A nanobody against the response regulator MtrA

The surface that this nanobody covered on MtrA, a bacterial DNA-binding response regulator, consisted of a largely hydrophobic helical patch bordered by loops with charged and polar side chains. Structures and outcomes alike were computed, with each verdict resting on a predicted interface score and none on an experiment.

Target sequence, possibly a single domain: MNNKLIFIVDDEPAICRLMRILLEDTGYDIKEFHNGAELMEELLHSALPELVLLDIMLPGMNGYDICRFIKNDPALKQIKVLLFSALSENEMKGKAETSGADAYFSKNIELEYLREKIVTAINPQL

Starting nanobody: QVQLQESGGGLVQAGGSLRLSCAASGRTYSLVAMGWFRQAPGKEREFVATIILLVGETYYTDSVKGRFTISRDNAKNTVYLQMNSLKPDDTAVYYCAATLTISNSGRDPSSVNYWGQGTQVTVSS

In silico complex, binder last:
């Protein structure tokens, strides 16, 4: 039985570390990635996460396209994808919904609300 | 909600040092970053330094790199700005700033949720 697993993808390492701390009491194992290529290689070769927390604005590859790839692959589409960005929710809405994301949010929300959205995405009974 | 109290400002000769402190009180568990901005007469408030409280990552404006060091004491909900090799151009009111969000890591005035009252730093030649 695999451990519960979350991937965090953001090109700012401090944001990845902050998200790990935010989620440390959930019982999930956390893996951090700083670009889309690292994420894609891991998805092809390793145990799959329950959730990917994915920055939209990654170098070389945008998070909408990565989300679409995950959701269109029969082996990966069960993975929940939560997009986040410095963009407003209004700016993200059309593309986020078209990408198949399970949820999306702005980085301009308070950290406690961000944690609640992530936890709810993993376990909607909460 | 959150109150910020600065201390440590004053008058110092060029080349000297000062240490600013900012203590946060109230609902501090929701804070993401704390830092410092400064405002010289007739100028806009500008970013100086910030620290991400939980992870310790720091950011500085270019003109203070190597001279200023921001640090934290999470047990006291306090951040410090050690200012070395002070120049007359560093003369300003220094404001403590605190943020609730991860956007911009607290480096843009528009992302700041709480401001201190300011403390004057004057560097004489």
């Amino acid at each position: 039985m695999n451990n519960k697993l979350i991937f965090i993808v953001d090109d700012e390492p401090a944001i990845c570390r902050l998200m790990r701390i935010l989620l440390e009491d959930t019982g999930y194992d956390i893996k951090e990635f700083h670009n889309g290529a690292e994420l894609m290689e891991e998805l092809l070769h390793s145990a799959l996460p329950e959730l990917v927390l994915l920055d939209i604005m990654l170098p070389g590859m945008n998070g909408y396209d990565i989300c679409r790839f995950i959701k269109n692959d029969p082996a990966l589409k069960q993975i929940k994808v939560l997009l986040f960005s410095a963009l407003s929710e209004n700016e993200m809405k059309g593309k986020a919904e078209t990408s198949g994301a399970d949820a999306y949010f702005s980085k301009n929300i308070e950290l406690e609300y961000l944690r609640e959205k992530i936890v709810t995405a993993i376990n909607p009974q909460l | 909600q959150v109150q910020l109290q600065e201390s440590g400002g004053g008058l110092v000769q060029a080349g000297g040092s000062l240490r600013l402190s900012c203590a946060a009180s109230g609902r501090t568990y929701s804070l993401v970053a704390m830092g410092w901005f400064r405002q010289a007469p007739g100028k806009e408030r500008e970013f100086v330094a910030t620290i991400i409280l939980l992870v310790g990552e720091t950011y500085y404006t270019d003109s203070v790199k190597g001279r200023f060091t921001i640090s934290r004491d999470n047990a006291k909900n306090t951040v410090y700005l050690q200012m070395n090799s002070l120049k007359p151009d560093d003369t300003a009111v220094y404001y403590c700033a605190a943020t609730l969000t991860i956007s911009n890591s607290g480096r843009d005035p528009s992302s700041v949720n709480y401001w201190g009252q300011g403390t004057q730093v004057t560097v004489s030649s």

Residues are numbered sequentially along each chain, not by an antibody scheme. At the outset, the binder's CDR2 lay against target Ala14, Arg17, Leu18 and Ile21, CDR3 followed the target from Lys107 to Leu111 and reached Glu12, and CDR1 touched target Leu111. Each candidate was made from, and compared with, the best design so far, called the parent sequence. All changes were in the binder.

The first candidate changed isoleucine 52 to leucine and glutamate 57 to glutamine in CDR2. Ile52 had grazed target Leu18, while Glu57 had rested on target Ala14 and formed a salt bridge with Arg17. The modelled interface improved, and both changes were kept. Leu52 now brushed target Ala14 and Ile15, Gln57 stayed on Ala14 and hydrogen-bonded to Arg17, and binder Leu54 stopped packing on Leu18. The salt bridge was evidently dispensable, although neither change could be credited alone.

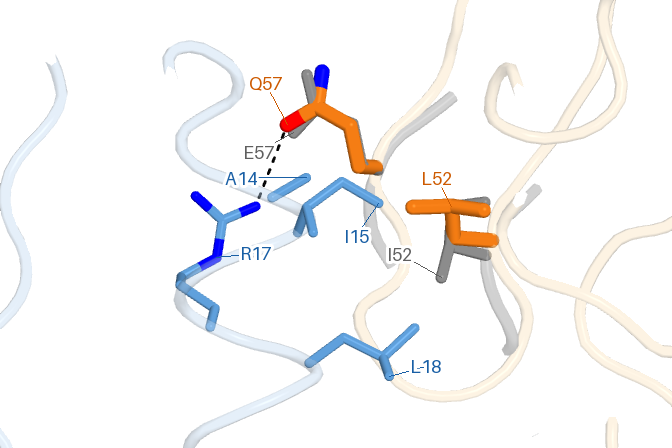
Isoleucine 52 to leucine and glutamate 57 to glutamine, with old side chains gray, new ones orange and target Ala14, Ile15, Arg17 and Leu18 blue. In every panel, a dashed line is a polar contact in that particular model; some don't hold up in repeat predictions, and the text doesn't count them.

In CDR3, leucine 100 to tyrosine was paired with arginine 107 to lysine. Leu100 had lain against target Glu110, and binder Arg107 had made a salt bridge with target Glu12. This candidate was inferior by the score. Tyr100 kept the Glu110 contact and made a backbone hydrogen bond to target Leu111, and binder Leu54 regained Leu18, but the lysine hardly reached Glu12. Losing arginine's longer reach may have outweighed those gains.

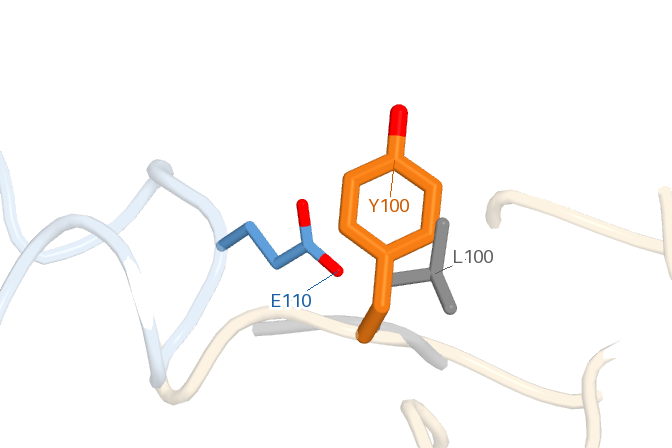
Leucine 100 to tyrosine beside target Glu110.

Another CDR3 pair changed serine 103 to glycine and proline 109 to glutamate. Ser103 had touched target Lys107 and Asn108, hydrogen-bonding to the latter, whereas Pro109 had no stable contact. Predicted binding was improved, and both changes entered the parent sequence. Glu109 also made no lasting contact, but Gly103 and binder Ile102 each formed a backbone hydrogen bond with target Lys107, and Ile102 traded target Ile15 for Leu111. Either change could have freed the loop to settle against the target's main chain.

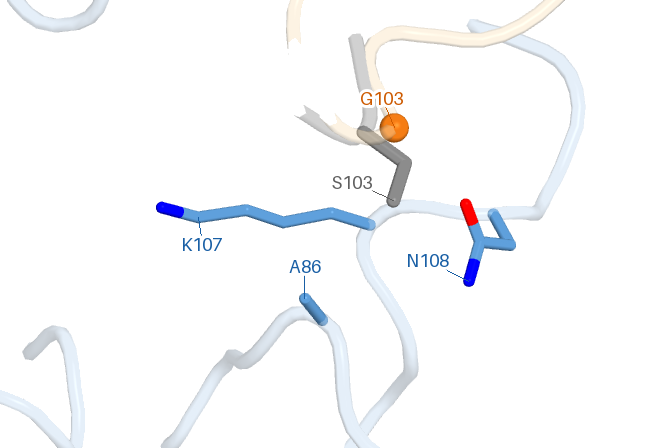
Serine 103 to glycine near target Ala86, Lys107 and Asn108.

Arginine 107 to glycine then probed the salt-bridge partner of target Glu12 by itself. The predicted effect was strongly negative. Glycine made no persistent contact, and no other contact changed, which suggested that this charge pair was a major anchor.

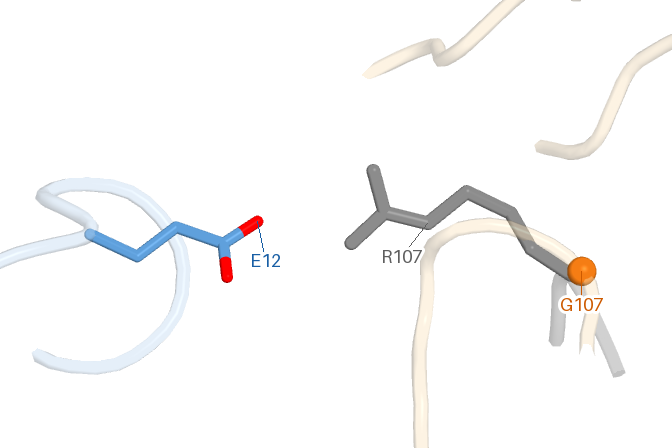
Arginine 107 to glycine opposite target Glu12.

Leucine 52 to valine came together with glycine 103 to alanine. Leu52 had lightly touched target Ala14 and Ile15, and Gly103 had bonded to the backbone of target Lys107. The candidate was far inferior by the score. It could not be placed reliably on the target, so there were no contacts to show whether the shorter side chain at 52 or the added methyl at 103 was responsible.

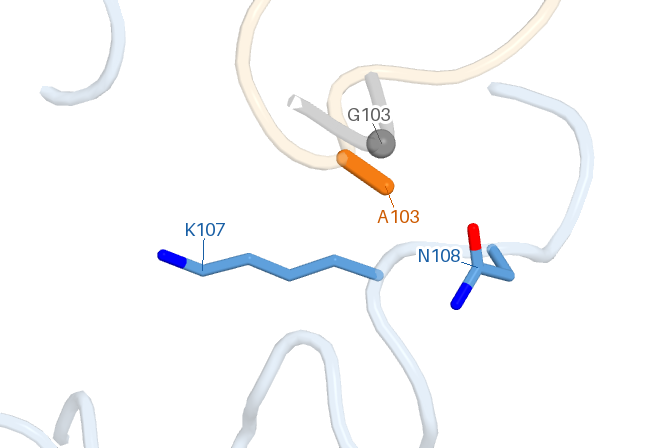
Glycine 103 to alanine beside target Lys107 and Asn108.

Glycine 103 to histidine put a ring on the residue that paired with the main chain of target Lys107. The modelled interface deteriorated. His103 kept that bond and touched target Ala86 and Asn108, while binder Ser111 hydrogen-bonded to Asn108. Binder Ile102 picked up target Ile15 and Phe84 but lost its own backbone bond. The loop seemed to have shifted, and the extra contacts brought no net benefit.

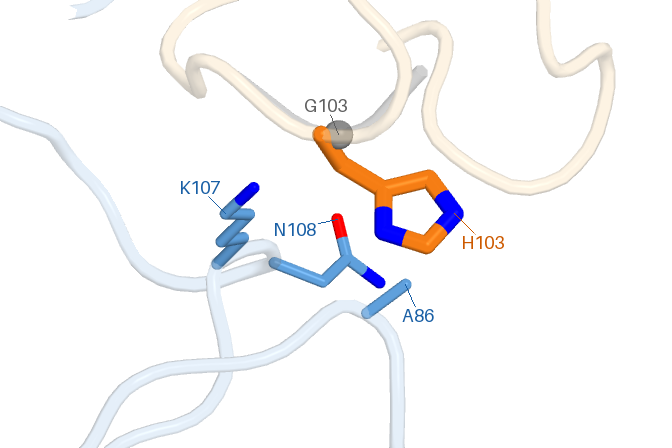
Glycine 103 to histidine with target Ala86, Lys107 and Asn108.

The next candidate combined isoleucine 102 to valine with glycine 103 to arginine. Ile102 had nestled against target Leu18, Lys107 and Leu111, and both old residues had bonded to the Lys107 backbone. Predicted binding was sharply reduced. No trustworthy pose emerged. Reduced hydrophobic bulk and a positive charge near the target's lysine were both plausible causes, but could not be separated.

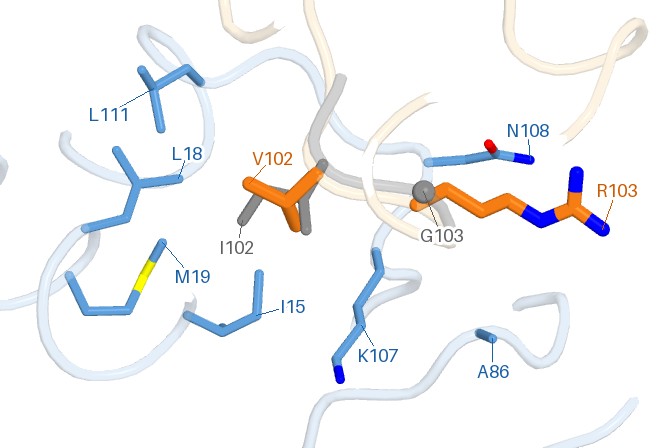
Isoleucine 102 to valine and glycine 103 to arginine amid target Ile15, Leu18, Met19, Ala86, Lys107, Asn108 and Leu111.

Isoleucine 102 to leucine altered the branching, but not the size, of the side chain lying against target Leu18, Lys107 and Leu111. It was predicted to be damaging. Leu102 retained Leu18 and the backbone bond but no longer packed against Lys107 or Leu111. This site apparently selected for shape as well as hydrophobicity.

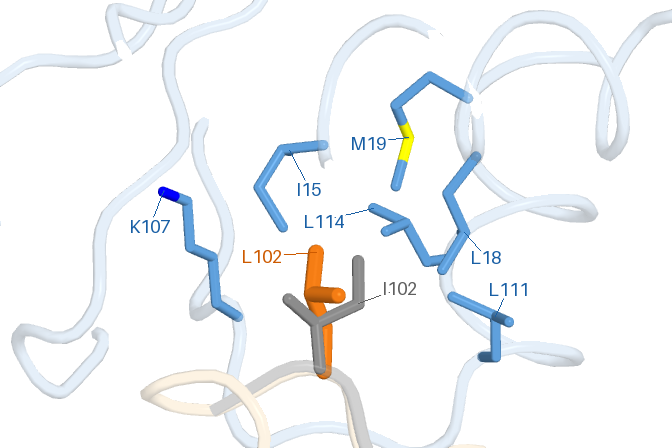
Isoleucine 102 to leucine among target Ile15, Leu18, Met19, Lys107, Leu111 and Leu114.

Glycine 103 to lysine added a long, charged side chain at the backbone contact with target Lys107. The predicted effect was negative. The new lysine preserved that bond and packed on target Lys107 and Asn108; binder Thr101 gained a hydrogen bond to Asn108, and binder Ile102 reached target Ile15 and Met19. These gains did not explain the decline, though repulsion between the two lysines might have.

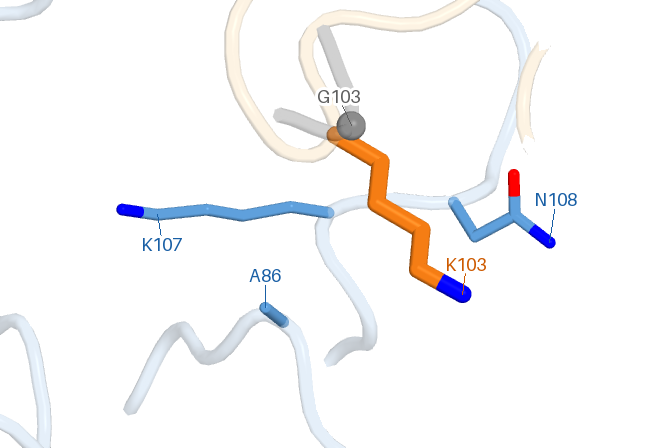
Glycine 103 to lysine next to target Ala86, Lys107 and Asn108.

In CDR2, leucine 52 to serine replaced a residue that only skimmed target Ala14 and Ile15. The modelled interface deteriorated severely. The nanobody no longer had a dependable pose, a larger consequence than such light contacts would suggest. Perhaps hydrophobic bulk here supported the binding loops, which would also fit the earlier candidate containing Val52.

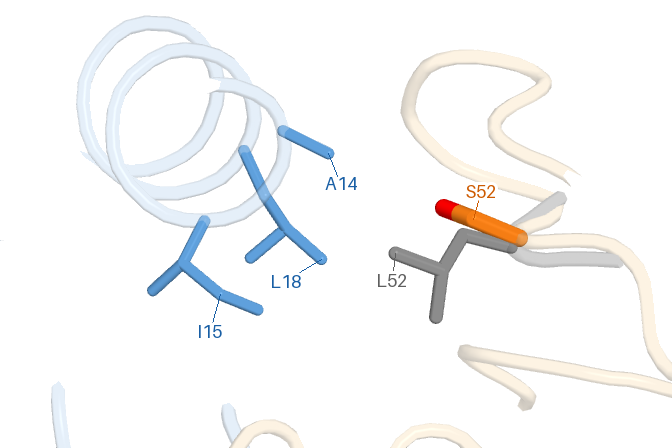
Leucine 52 to serine, overlaid on the parent's pose, with target Ala14, Ile15 and Leu18.

Leucine 54 to serine made the same substitution at a CDR2 residue in glancing contact with target Ile21. This candidate was superior by the score and became the parent sequence. Ser54 lightly touched target Leu18 and Ile21, which did little to explain the gain. A small polar residue may simply have suited the rim better than a poorly buried leucine.

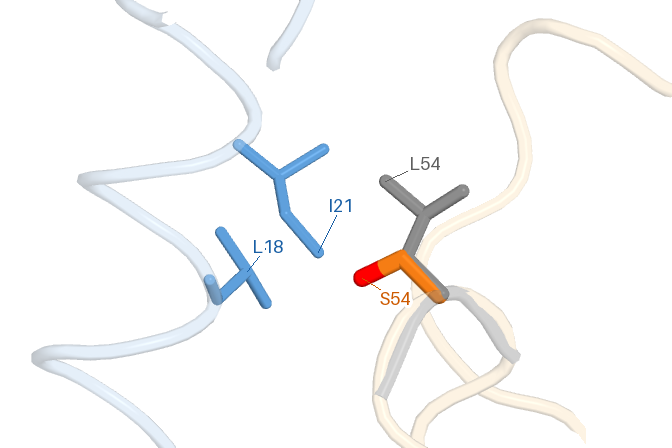
Leucine 54 to serine near target Leu18 and Ile21.

Valine 112 to methionine concerned a CDR3 residue with no regular target contact. It was predicted to be advantageous and was carried forward. Met112 also stayed off the target, but binder Ser105 gained a hydrogen bond to target Glu12. The effect was presumably indirect, through the conformation of the loop.

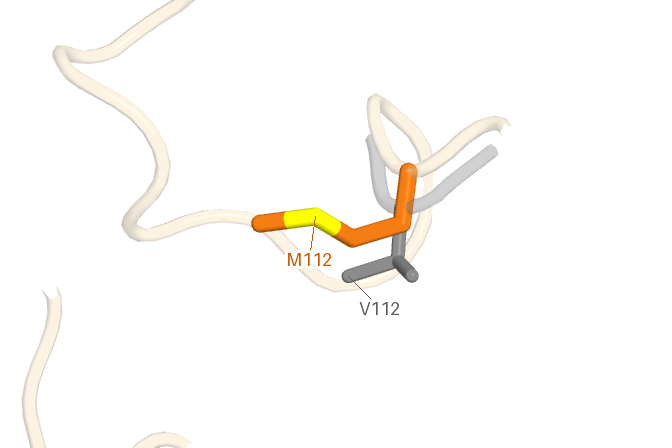
Valine 112 to methionine, with no target residue near enough to be drawn.

Glutamine 57 to phenylalanine changed a CDR2 residue that, in this parent, rested on target Ala14. Predicted binding was greatly reduced. Phe57 still touched Ala14, but binder Ile102 lost its packing on target Leu18. A rigid ring at this edge may have displaced the nanobody in a way that flexible, polar glutamine and glutamate had not.

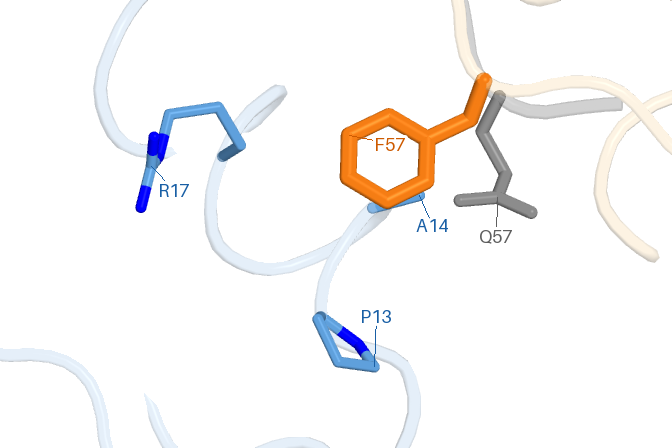
Glutamine 57 to phenylalanine beside target Pro13, Ala14 and Arg17.

Valine 32 to isoleucine in CDR1 accompanied leucine 100 to glutamine in CDR3. Val32 had packed on target Leu111, while Leu100 had touched target Glu110 and bonded to the Leu111 backbone. The predicted effect was markedly negative. Both side-chain contacts survived, but the backbone bond disappeared and binder Val55 came off target Leu18. Either change could have disturbed the fit around Leu111.

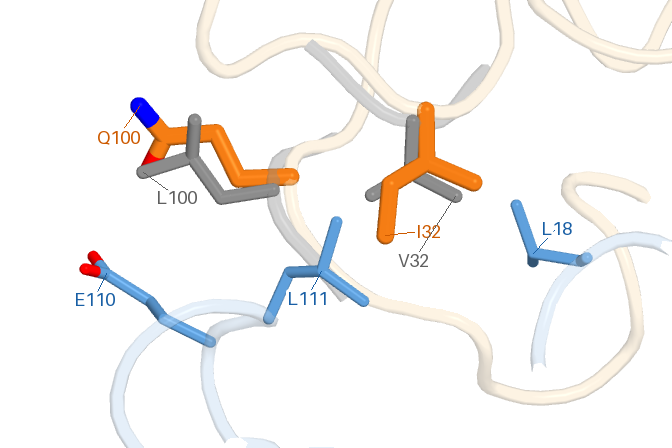
Valine 32 to isoleucine and leucine 100 to glutamine with target Leu18, Glu110 and Leu111.

Threonine 101 to glutamate altered the CDR3 residue lying against target Asn108 and Ile109. It was predicted to be highly damaging. The binding position became uncertain, leaving no new contacts to inspect. A longer, charged side chain probably fitted poorly so close to the target loop, with its acidic Glu110 nearby.

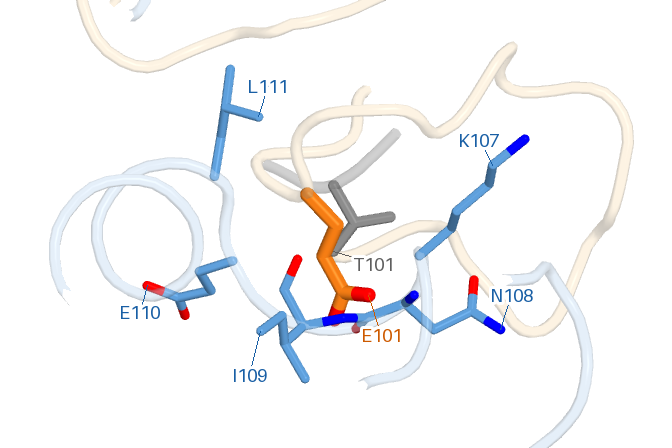
Threonine 101 to glutamate, superimposed on the parent's pose, along target Lys107 to Leu111.

Glycine 103 to isoleucine revisited the backbone partner of target Lys107. Predicted binding was essentially unchanged, and the parent sequence was retained. Ile103 packed on target Ala86, Lys107 and Asn108, while both it and binder Ile102 lost their backbone bonds to Lys107. Nonpolar packing may have repaid that loss, so bulk alone could not account for the earlier results with histidine and lysine.

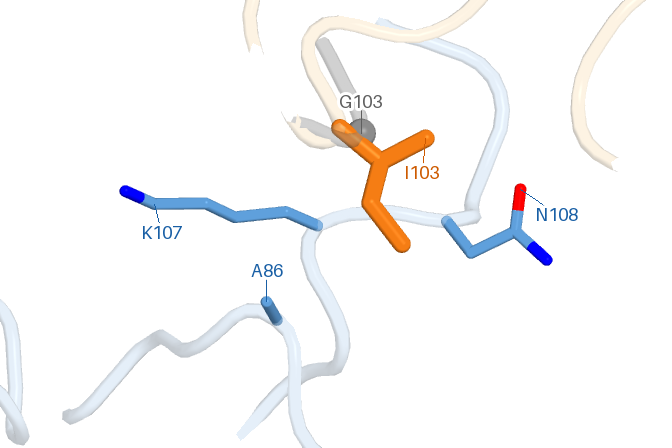
Glycine 103 to isoleucine against target Ala86, Lys107 and Asn108.

Tyrosine 59 to methionine in CDR2 was combined with arginine 107 to aspartate in CDR3. Both old residues had engaged target Glu12, by a hydrogen bond and a salt bridge respectively. The modelled interface deteriorated drastically. No convincing pose remained. Removing a hydrogen-bond donor and placing acid opposite acid probably undid this anchor, although their separate shares were unknown.

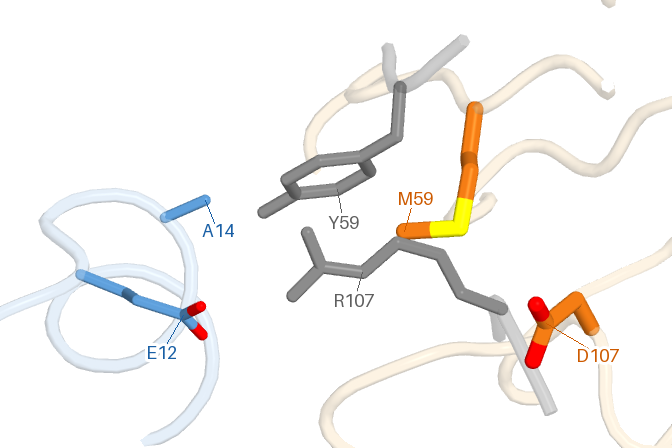
Tyrosine 59 to methionine and arginine 107 to aspartate with target Glu12 and Ala14.

The best design overall was the candidate that introduced Met112, which also carried Leu52, Ser54, Gln57, Gly103 and Glu109. It was far superior to the start by the score, and its interface was predicted with confidence.

Final nanobody: QVQLQESGGGLVQAGGSLRLSCAASGRTYSLVAMGWFRQAPGKEREFVATILLSVGQTYYTDSVKGRFTISRDNAKNTVYLQMNSLKPDDTAVYYCAATLTIGNSGRDESSMNYWGQGTQVTVSS

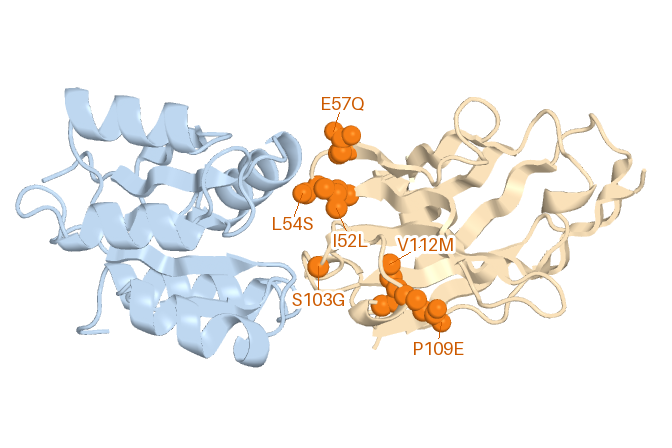
The whole final complex, with the target pale blue, the binder pale orange and side chains that differ from the start as orange spheres.

For this target, the predictions favored a binder that surrounded Glu12 with hydrogen-bond donors: Arg107 above all, joined by Tyr59 and Ser105. They also favored a CDR3 running closely along target Lys107 to Leu111, with backbone bonds from Leu100, Ile102 and Gly103, a compact threonine at 101, and the isoleucine at 102 fitted against target Leu18 and Leu111. Glycine suited binder position 103, where isoleucine was also tolerated. Binder Val32 and Val55 completed the hydrophobic packing, while CDR2 did best with leucine at 52, a small polar residue at 54 and glutamine at 57. Met112 helped without touching the target.

The changes to avoid, by these predictions, were removal of binder Arg107, serine at 52, phenylalanine at 57, glutamate at 101, leucine at 102, and histidine or lysine at 103. Additional contacts were not in themselves a sign of a better modelled interface.